Client: A glutamate on one of the target's helices draws side chains from two loops of my nanobody. The target is a bacterial zinc-binding protein: MLQTIPTCGCSCNSSASRLIFSCSGCHDVGDLSDRVARKMEKDGLGKMACLAGIGGRVSGLMMSAEAASAIVAIDGCALNCAQKTLSQAGFDRVTHLCLADLAFKIGGTEVTDEAIARVVQHVNDIS

The starting nanobody is: QVQLVESGGGLVQAGGSLRLSCAASGIDLDDYVTGWYRQAPGKERELVAGILPGGGDTYYADSVKGRFTISRDNAKNTVYLQMNSLKPEDTAVYYCAARDRSSSSSRYWGQGTQVTVSS

Predicted starting complex, target first:
Amino acid sequence: MLQTIPTCGCSCNSSASRLIFSCSGCHDVGDLSDRVARKMEKDGLGKMACLAGIGGRVSGLMMSAEAASAIVAIDGCALNCAQKTLSQAGFDRVTHLCLADLAFKIGGTEVTDEAIARVVQHVNDIS
Amino acid sequence: QVQLVESGGGLVQAGGSLRLSCAASGIDLDDYVTGWYRQAPGKERELVAGILPGGGDTYYADSVKGRFTISRDNAKNTVYLQMNSLKPEDTAVYYCAARDRSSSSSRYWGQGTQVTVSS
């Protein structure tokens, strides 16, 4: 009945939004980054947000990032496009994972459920 | 010592315009992500507009998009909020806030300026 709901339409959403961005690039490691972000959302570990919206300064995405309690950036390779995109938009403080640091390599990465689960666990460990 | 001072609030009829100013001392707003927040009675404080350091890209809440414009004058170390086509729902205390790009949760805040929009 009574909850901590404010009177002005702010719902009792106790989960501060953790936003998850992946580079979702053109290679197998980019595919893995994308699959990890989607898995994290499906598992209730955060909300996957559109990195391209940050790059384009799309107001809705910028507002969401500004309000987020935490931001995760997952890059498939060392070009770090997700991290750099967020930094250029004023978000330097992110939990960042580059899949190359877990020994995933372009052209040599099998995108399996086990690989996805391993990366998800690592993101949780470094958060 | 960092200080943000808002001004320009007041009473205006619906459809009218106001321009808010946020003058900063102790920090260079060109190095900060600066925003305007508002808090209506009984509501939580919400971000309505933001402006990035350097190039000055801007972003807006859906409720004010197209009506409000945030801008920065680096020579005066001041951020503005031009509010057009004001509605009674815009009635709130408006706060200027600034954070450096490496902070996600701590901000410098001004004291706020009241905006009241009558029907």
């Amino acid at each position: 009945m009574l909850q901590t709901i404010p009177t002005c339409g702010c719902s009792c959403n106790s989960s501060a939004s953790r936003l998850i961005f992946s580079c979702s690039g053109c290679h197998d490691v980019g595919d893995l980054s994308d699959r990890v972000a989607r898995k994290m959302e499906k598992d209730g570990l955060g909300k996957m947000a559109c990195l391209a919206g940050i790059g384009g300064r799309v107001s809705g995405l910028m507002m969401s990032a500004e309000a987020a309690s935490a931001i995760v950036a997952i890059d498939g390779c060392a070009l770090n496009c997700a991290q750099k995109t967020l930094s250029q938009a004023g978000f330097d403080r992110v939990t960042h994972l580059c899949l190359a640091d877990l020994a995933f390599k372009i052209g040599g990465t099998e995108v399996t459920d086990e690989a996805i689960a391993r990366v998800v666990q690592h993101v949780n460990d470094i958060s | 010592q960092v200080q943000l001072v808002e001004s320009g609030g007041g009473l205006v009829q619906a459809g009218g315009s106001l321009r808010l100013s946020c003058a900063a001392s102790g920090i260079d707003l060109d190095d900060y992500v600066t925003g305007w927040y508002r808090q209506a009675p009984g509501k939580e404080r919400e971000l309505v507009a933001g402006i990035l350091p350097g190039g000055g890209d801007t972003y807006y809440a859906d409720s004010v998009k197209g009506r409000f414009t945030i801008s920065r004058d680096n020579a005066k170390n001041t951020v503005y909020l031009q509010m057009n086509s004001l509605k009674p729902e815009d009635t709130a205390v408006y706060y200027c806030a600034a954070r450096d790009r490496s902070s996600s949760s701590s901000r410098y805040w001004g004291q706020g300026t009241q905006v009241t929009v009558s029907s």

How do they meet?

Consultant: The structures and binding changes here are all computed predictions, not measurements. Numbering runs sequentially along each chain, without an antibody scheme.

That glutamate is target E66. It forms salt bridges with binder R99 and R107 in CDR3 and a hydrogen bond with Y59 in CDR2. Binder L47, L52 and Y59 cover the target's M62 and M63. On either side, binder D57 pairs with target R57, and binder R101 with target D92. This is our first working design.

Client: Could R99L weaken the interaction?

Consultant: Yes, it likely weakens it greatly. Binder R99 pairs with target E66, hydrogen-bonds to the G90 backbone and rests against F91. Leucine offers neither the charge nor the side-chain hydrogen bonds, which may be why the variant has no reliable predicted placement.

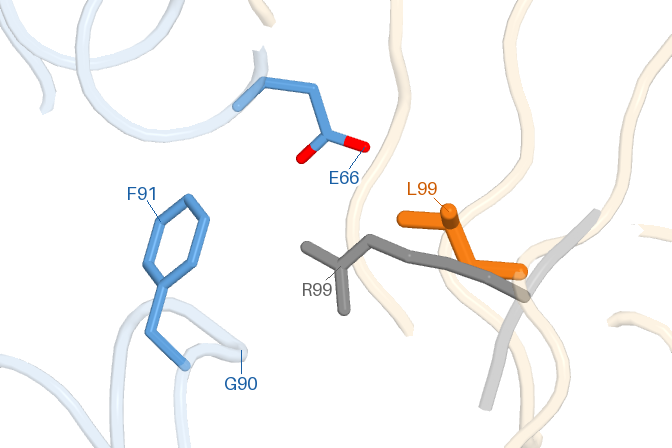
R99L beside target E66, G90 and F91, with the old side chain gray, the new one orange and target residues blue. Here and below, any dashes link polar atoms that lie close in one sampled model; the text goes by what most predictions agree on, which may be fewer bonds.

Client: In which direction does S104E push binding?

Consultant: Downward, in the prediction. Binder S104, in CDR3, only grazes target R93. A glutamate might seem a natural partner for that arginine, but no convincing complex emerges, and the serine's faint contact doesn't explain the loss.

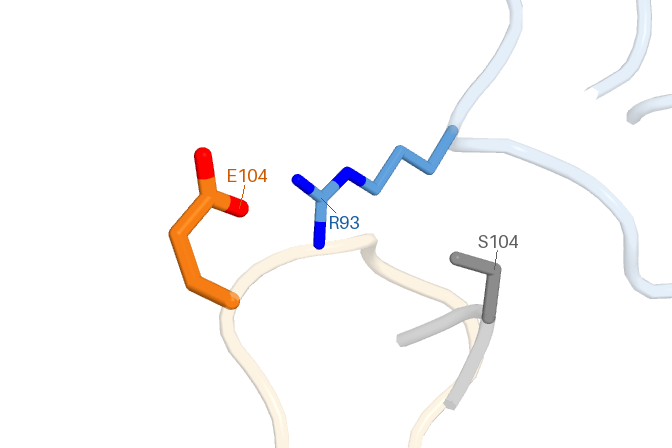
S104E beside target R93.

Client: Is D57G/S102R/S104G neutral for binding?

Consultant: No, it's predicted to be detrimental. D57G removes the binder's salt bridge to target R57, S102R adds bulk near target D92 and R93, and S104G may loosen CDR3. The new arrangement is uncertain, and no single edit can take the blame.

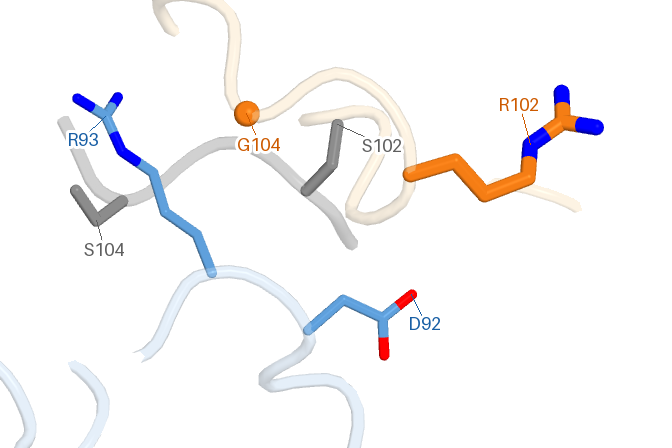
The S102R and S104G edits near target D92 and R93.

Client: Would R99Q bind any differently from the working design?

Consultant: Yes, it should bind far more weakly, and it finds no dependable fit. Glutamine can donate hydrogen bonds, but it is shorter than arginine and cannot form the salt bridge to target E66. Polarity alone seems insufficient here.

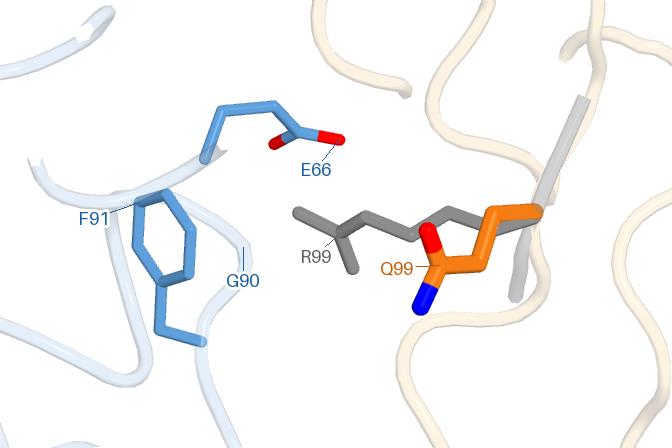
R99Q with target E66, G90 and F91.

Client: What is the net effect of D57E?

Consultant: A predicted loss in binding. Binder D57 lies against target R57 and pairs with its charge. Glutamate keeps that charge but adds a methylene, and its contacts are unresolved. I infer that the pairing depends on spacing too.

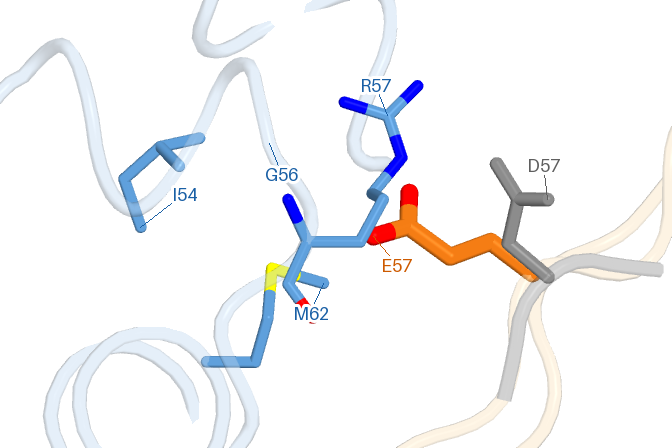
D57E among target I54, G56, R57 and M62.

Client: Could V33I/R101K/S104T weaken the interaction?

Consultant: Yes, it likely weakens it severely. Binder V33, in CDR1, skims target E66 and G90, while binder R101 engages target S87, G90 and D92, and binder S104 lies near target R93. Extra bulk at 33 or 104 could crowd the interface, or lysine could fit differently. With no trustworthy placement, this variant can't separate those possibilities.

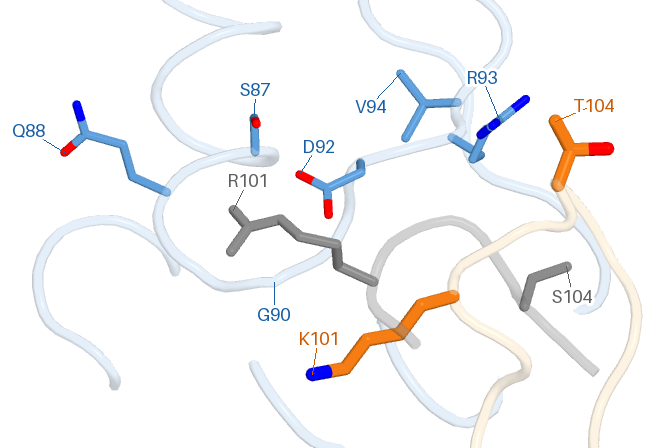
The R101K and S104T edits near target S87, G90, D92 and R93.

Client: Which way does R99K push binding?

Consultant: Sharply downward, by prediction, with no settled binding mode. Lysine keeps the positive charge, yet fares as leucine and glutamine do. Arginine's broad, flat guanidinium group is probably what lets one side chain reach both target E66 and the G90 backbone.

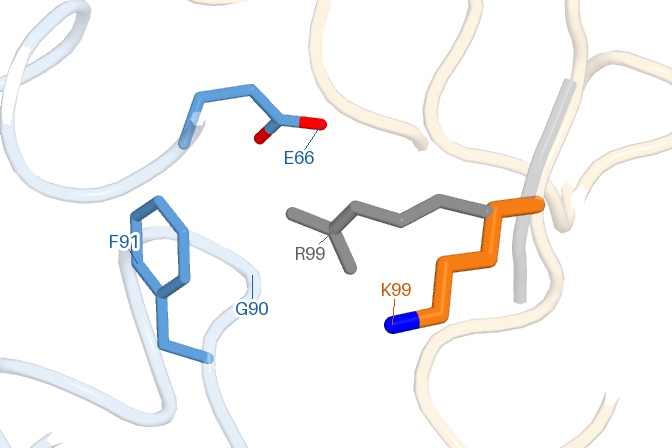
R99K beside target E66, G90 and F91.

Client: Is R101K alone a neutral change?

Consultant: No, it's predicted to be beneficial, and it joins the working design. Like the arginine, binder K101 hydrogen-bonds to the target's S87 backbone, lies against G90 and D92, and makes both a salt bridge and a backbone-to-backbone hydrogen bond with D92. These unchanged contacts don't explain the gain. The result does suggest that the earlier triple's loss involves V33I, S104T or the combination.

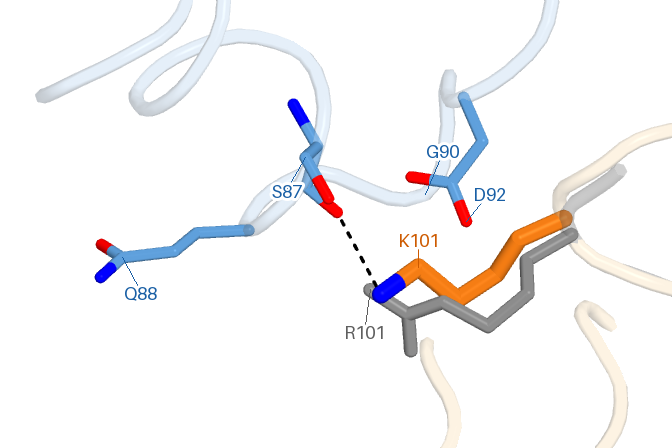
R101K with target S87, Q88, G90 and D92.

Client: Would S102R alone make the nanobody bind any differently?

Consultant: Yes, it should bind much more weakly. Binder S102, in CDR3, only brushes target D92 and R93. Arginine could in principle pair with the aspartate, but no credible complex appears. Crowding is a possible cause, perhaps compounded by repulsion from R93.

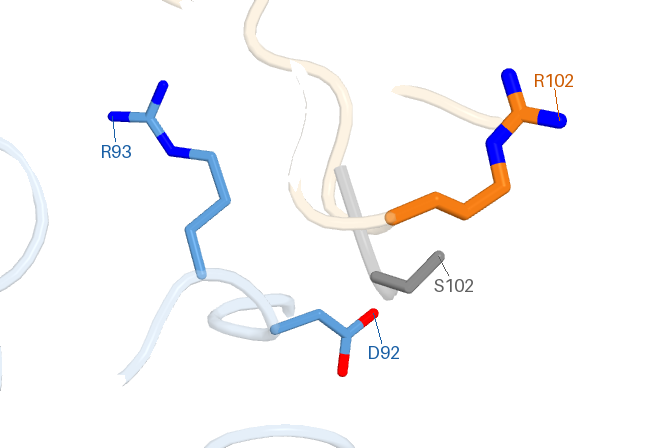
S102R beside target D92 and R93.

Client: And the net effect of S102I?

Consultant: A large predicted loss, again without a clear placement. Isoleucine is uncharged, so repulsion can't account for both results. The binder may need something small where it passes target D92 and R93.

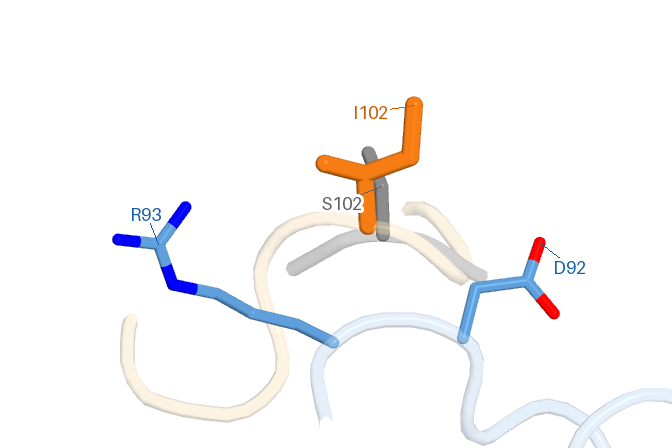
S102I beside target D92 and R93.

Client: Could L52E/T58Q/S104T weaken the interaction?

Consultant: Yes, a steep drop is expected. In the binder's CDR2, L52 nestles against target R57, M62 and A89, while T58 has no lasting contact. Binder S104 now skims target E66, S69 and R93. The variant's contacts can't be assigned. Burying a charge against methionine and alanine is plausibly costly, but L52E isn't isolated.

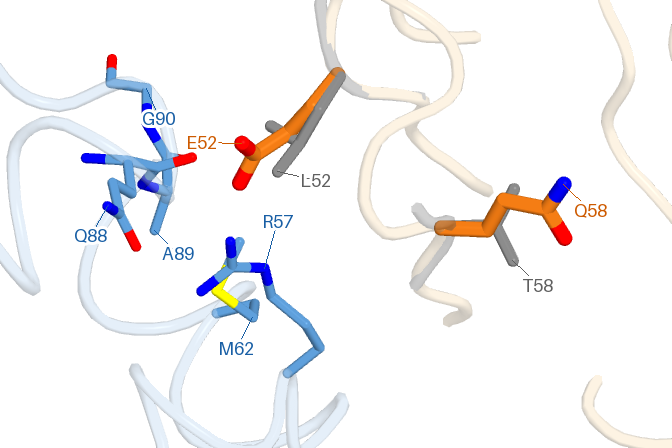
The L52E and T58Q edits with target R57, M62 and A89.

Client: In which direction does S106Y push binding?

Consultant: Upward, in the prediction. Binder S106, in CDR3, has no stable contact, whereas the longer tyrosine hydrogen-bonds to target E66. Binder Y59 also settles against that glutamate. Meanwhile, binder K101 and R107 lose their salt bridges to target D92 and E66, respectively, so the new fit apparently outweighs those charge pairs. The working design becomes R101K/S106Y.

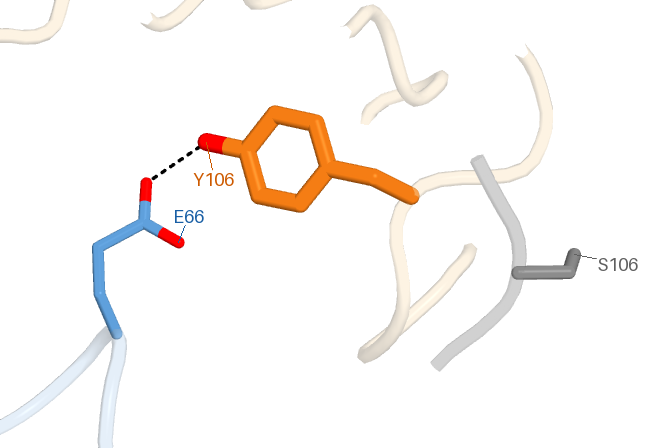
S106Y beside target E66.

Client: Is S102F neutral as far as binding goes?

Consultant: No, it's predicted to be very detrimental. The phenylalanine rests against target D92, which the serine hardly reaches, but more contact need not help. A nonpolar ring may screen a carboxylate from water without offering a hydrogen bond, and bulk remains the common feature of the edits here.

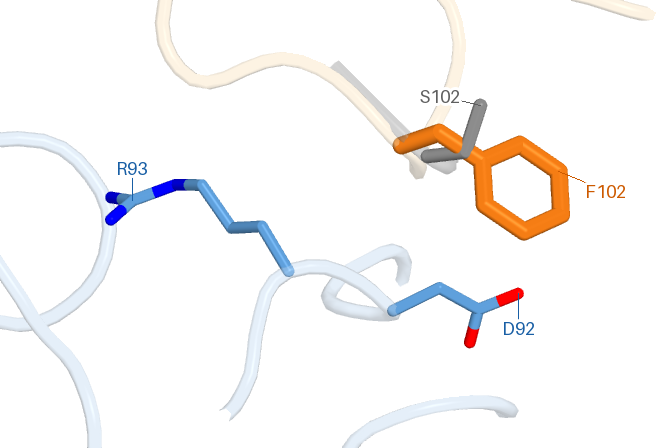
S102F beside target D92 and R93.

Client: Would S104R bind any differently from the working design?

Consultant: Yes, it should bind more strongly. Binder S104 has no persistent contact at this stage. Arginine reaches out to hydrogen-bond with the backbone of target A65 and A68, and lies along I71 and R93. Backbone carbonyls near a helix end suit a positive hydrogen-bond donor, which might also explain the earlier loss with glutamate. The working design becomes R101K/S104R/S106Y.

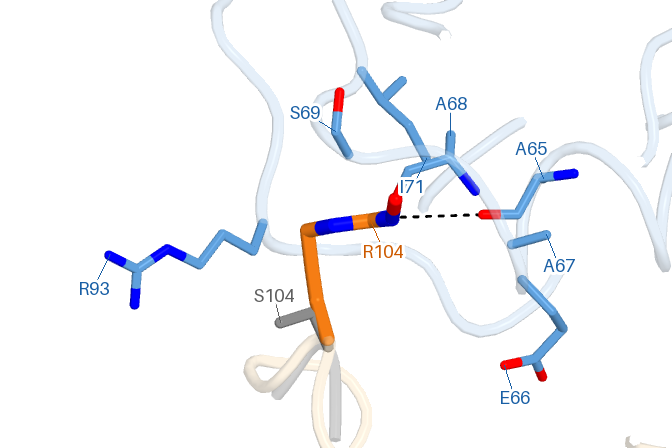
S104R among target A65, A68, I71 and R93.

Client: What is the net effect of L52E/R104K/Y106F?

Consultant: A large expected loss, leaving the complex ill-defined. L52E puts a charge by target M62 and A89, R104K removes the guanidinium suited to the target's A65 and A68 backbone, and Y106F deletes the hydroxyl that bonds to target E66. Each could hurt, but their shares are unknown.

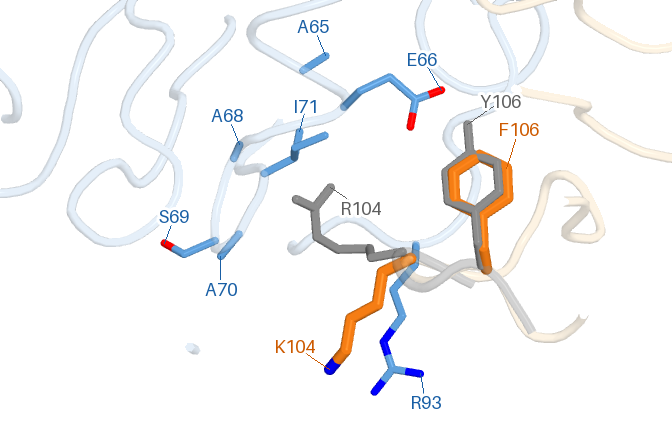
The R104K and Y106F edits near target A65, E66, A68, I71 and R93.

Client: Could S102Y weaken the interaction?

Consultant: Yes, it likely weakens it greatly. Tyrosine turns the serine's light touch into packing against target D92, but binder R99 loses contact with target F91, and binder K101 loses its hydrogen bond to the target's S87 backbone. The hydroxyl doesn't rescue the ring, whose bulk seems to displace neighboring parts of CDR3.

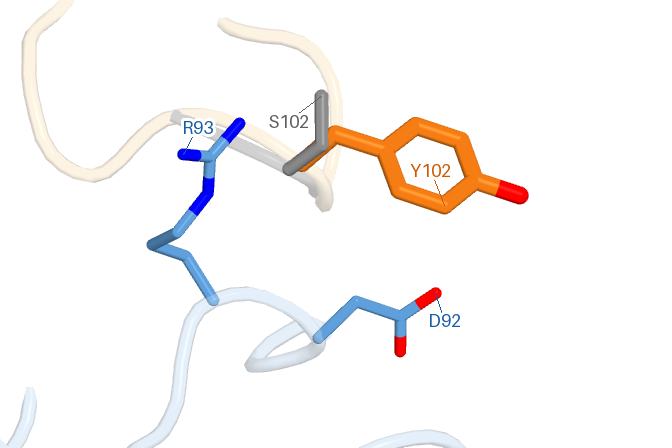
S102Y beside target D92 and R93.

Client: Which way does D28T push binding?

Consultant: Nowhere much; predicted binding stays put. Neither aspartate nor threonine at this CDR1 position keeps contact with the target, and the working design stays as it is.

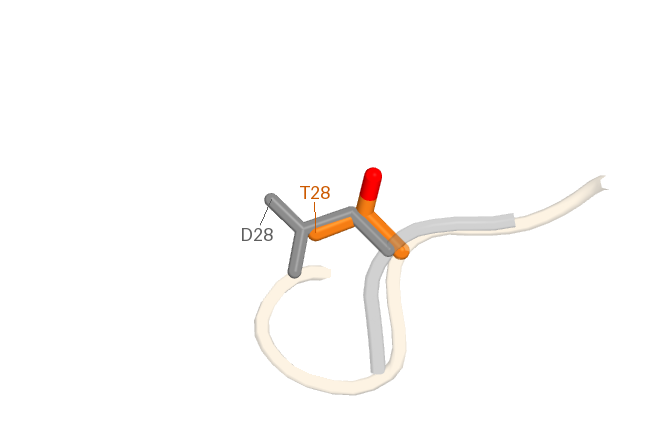
D28T, with no target residue close enough to draw.

Client: Is D28T/L29V/G55T a neutral change?

Consultant: No, it's predicted to be beneficial, and all three edits enter the working design. Binder positions 28 and 29 in CDR1 and 55 in CDR2 make no sustained target contact before or after, so contacts don't explain the gain. A change in loop shape or flexibility is possible. D28T alone is about neutral, which points to L29V, G55T or the combination.

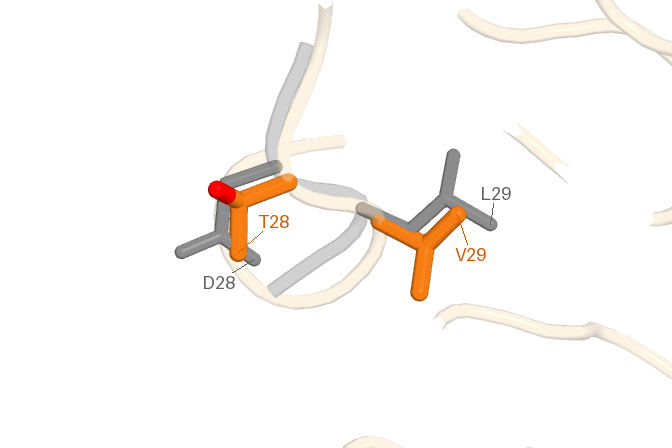
The D28T and L29V edits, with no target residue close enough to draw.

Client: Which design comes out best overall?

Consultant: D28T/L29V/G55T/R101K/S104R/S106Y, which has a confidently modelled interface and is predicted to bind far better than the start: QVQLVESGGGLVQAGGSLRLSCAASGITVDDYVTGWYRQAPGKERELVAGILPGTGDTYYADSVKGRFTISRDNAKNTVYLQMNSLKPEDTAVYYCAARDKSSRSYRYWGQGTQVTVSS

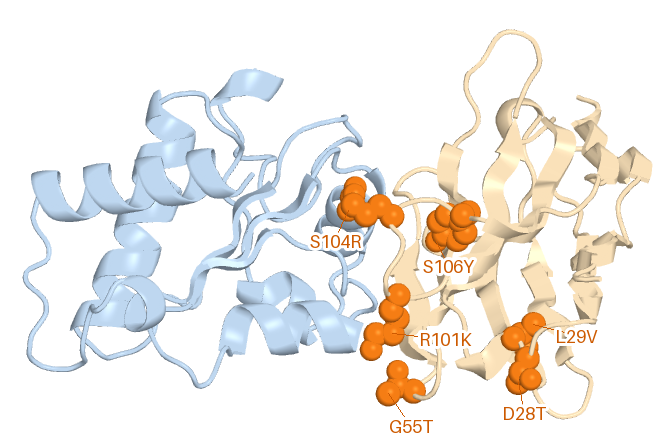
The whole final complex, with the target pale blue, the binder pale orange and side chains that differ from the start as orange spheres.

Client: So what does this target want from a binder?

Consultant: The predictions favor surrounding target E66 with an arginine at binder position 99 and hydrogen-bonding tyrosines at 59 and 106. They also favor long, positive side chains that reach the target's backbone: binder R99 to G90, K101 to S87 and R104 to A68. Arginine and lysine aren't interchangeable, since 99 prefers the first and 101 the second.

Alongside those, binder L47, L52 and Y59 supply nonpolar surface for the target's M62 and M63, though no single edit tests their importance. Opposite target R57, the predictions prefer aspartate to the longer glutamate at binder position 57.

They disfavor replacing binder R99, placing glutamate at 104 and, less certainly, placing it at 52. They also favor keeping the small serine at 102, where the charged, branched and aromatic replacements all bring large predicted losses despite how little the serine touches.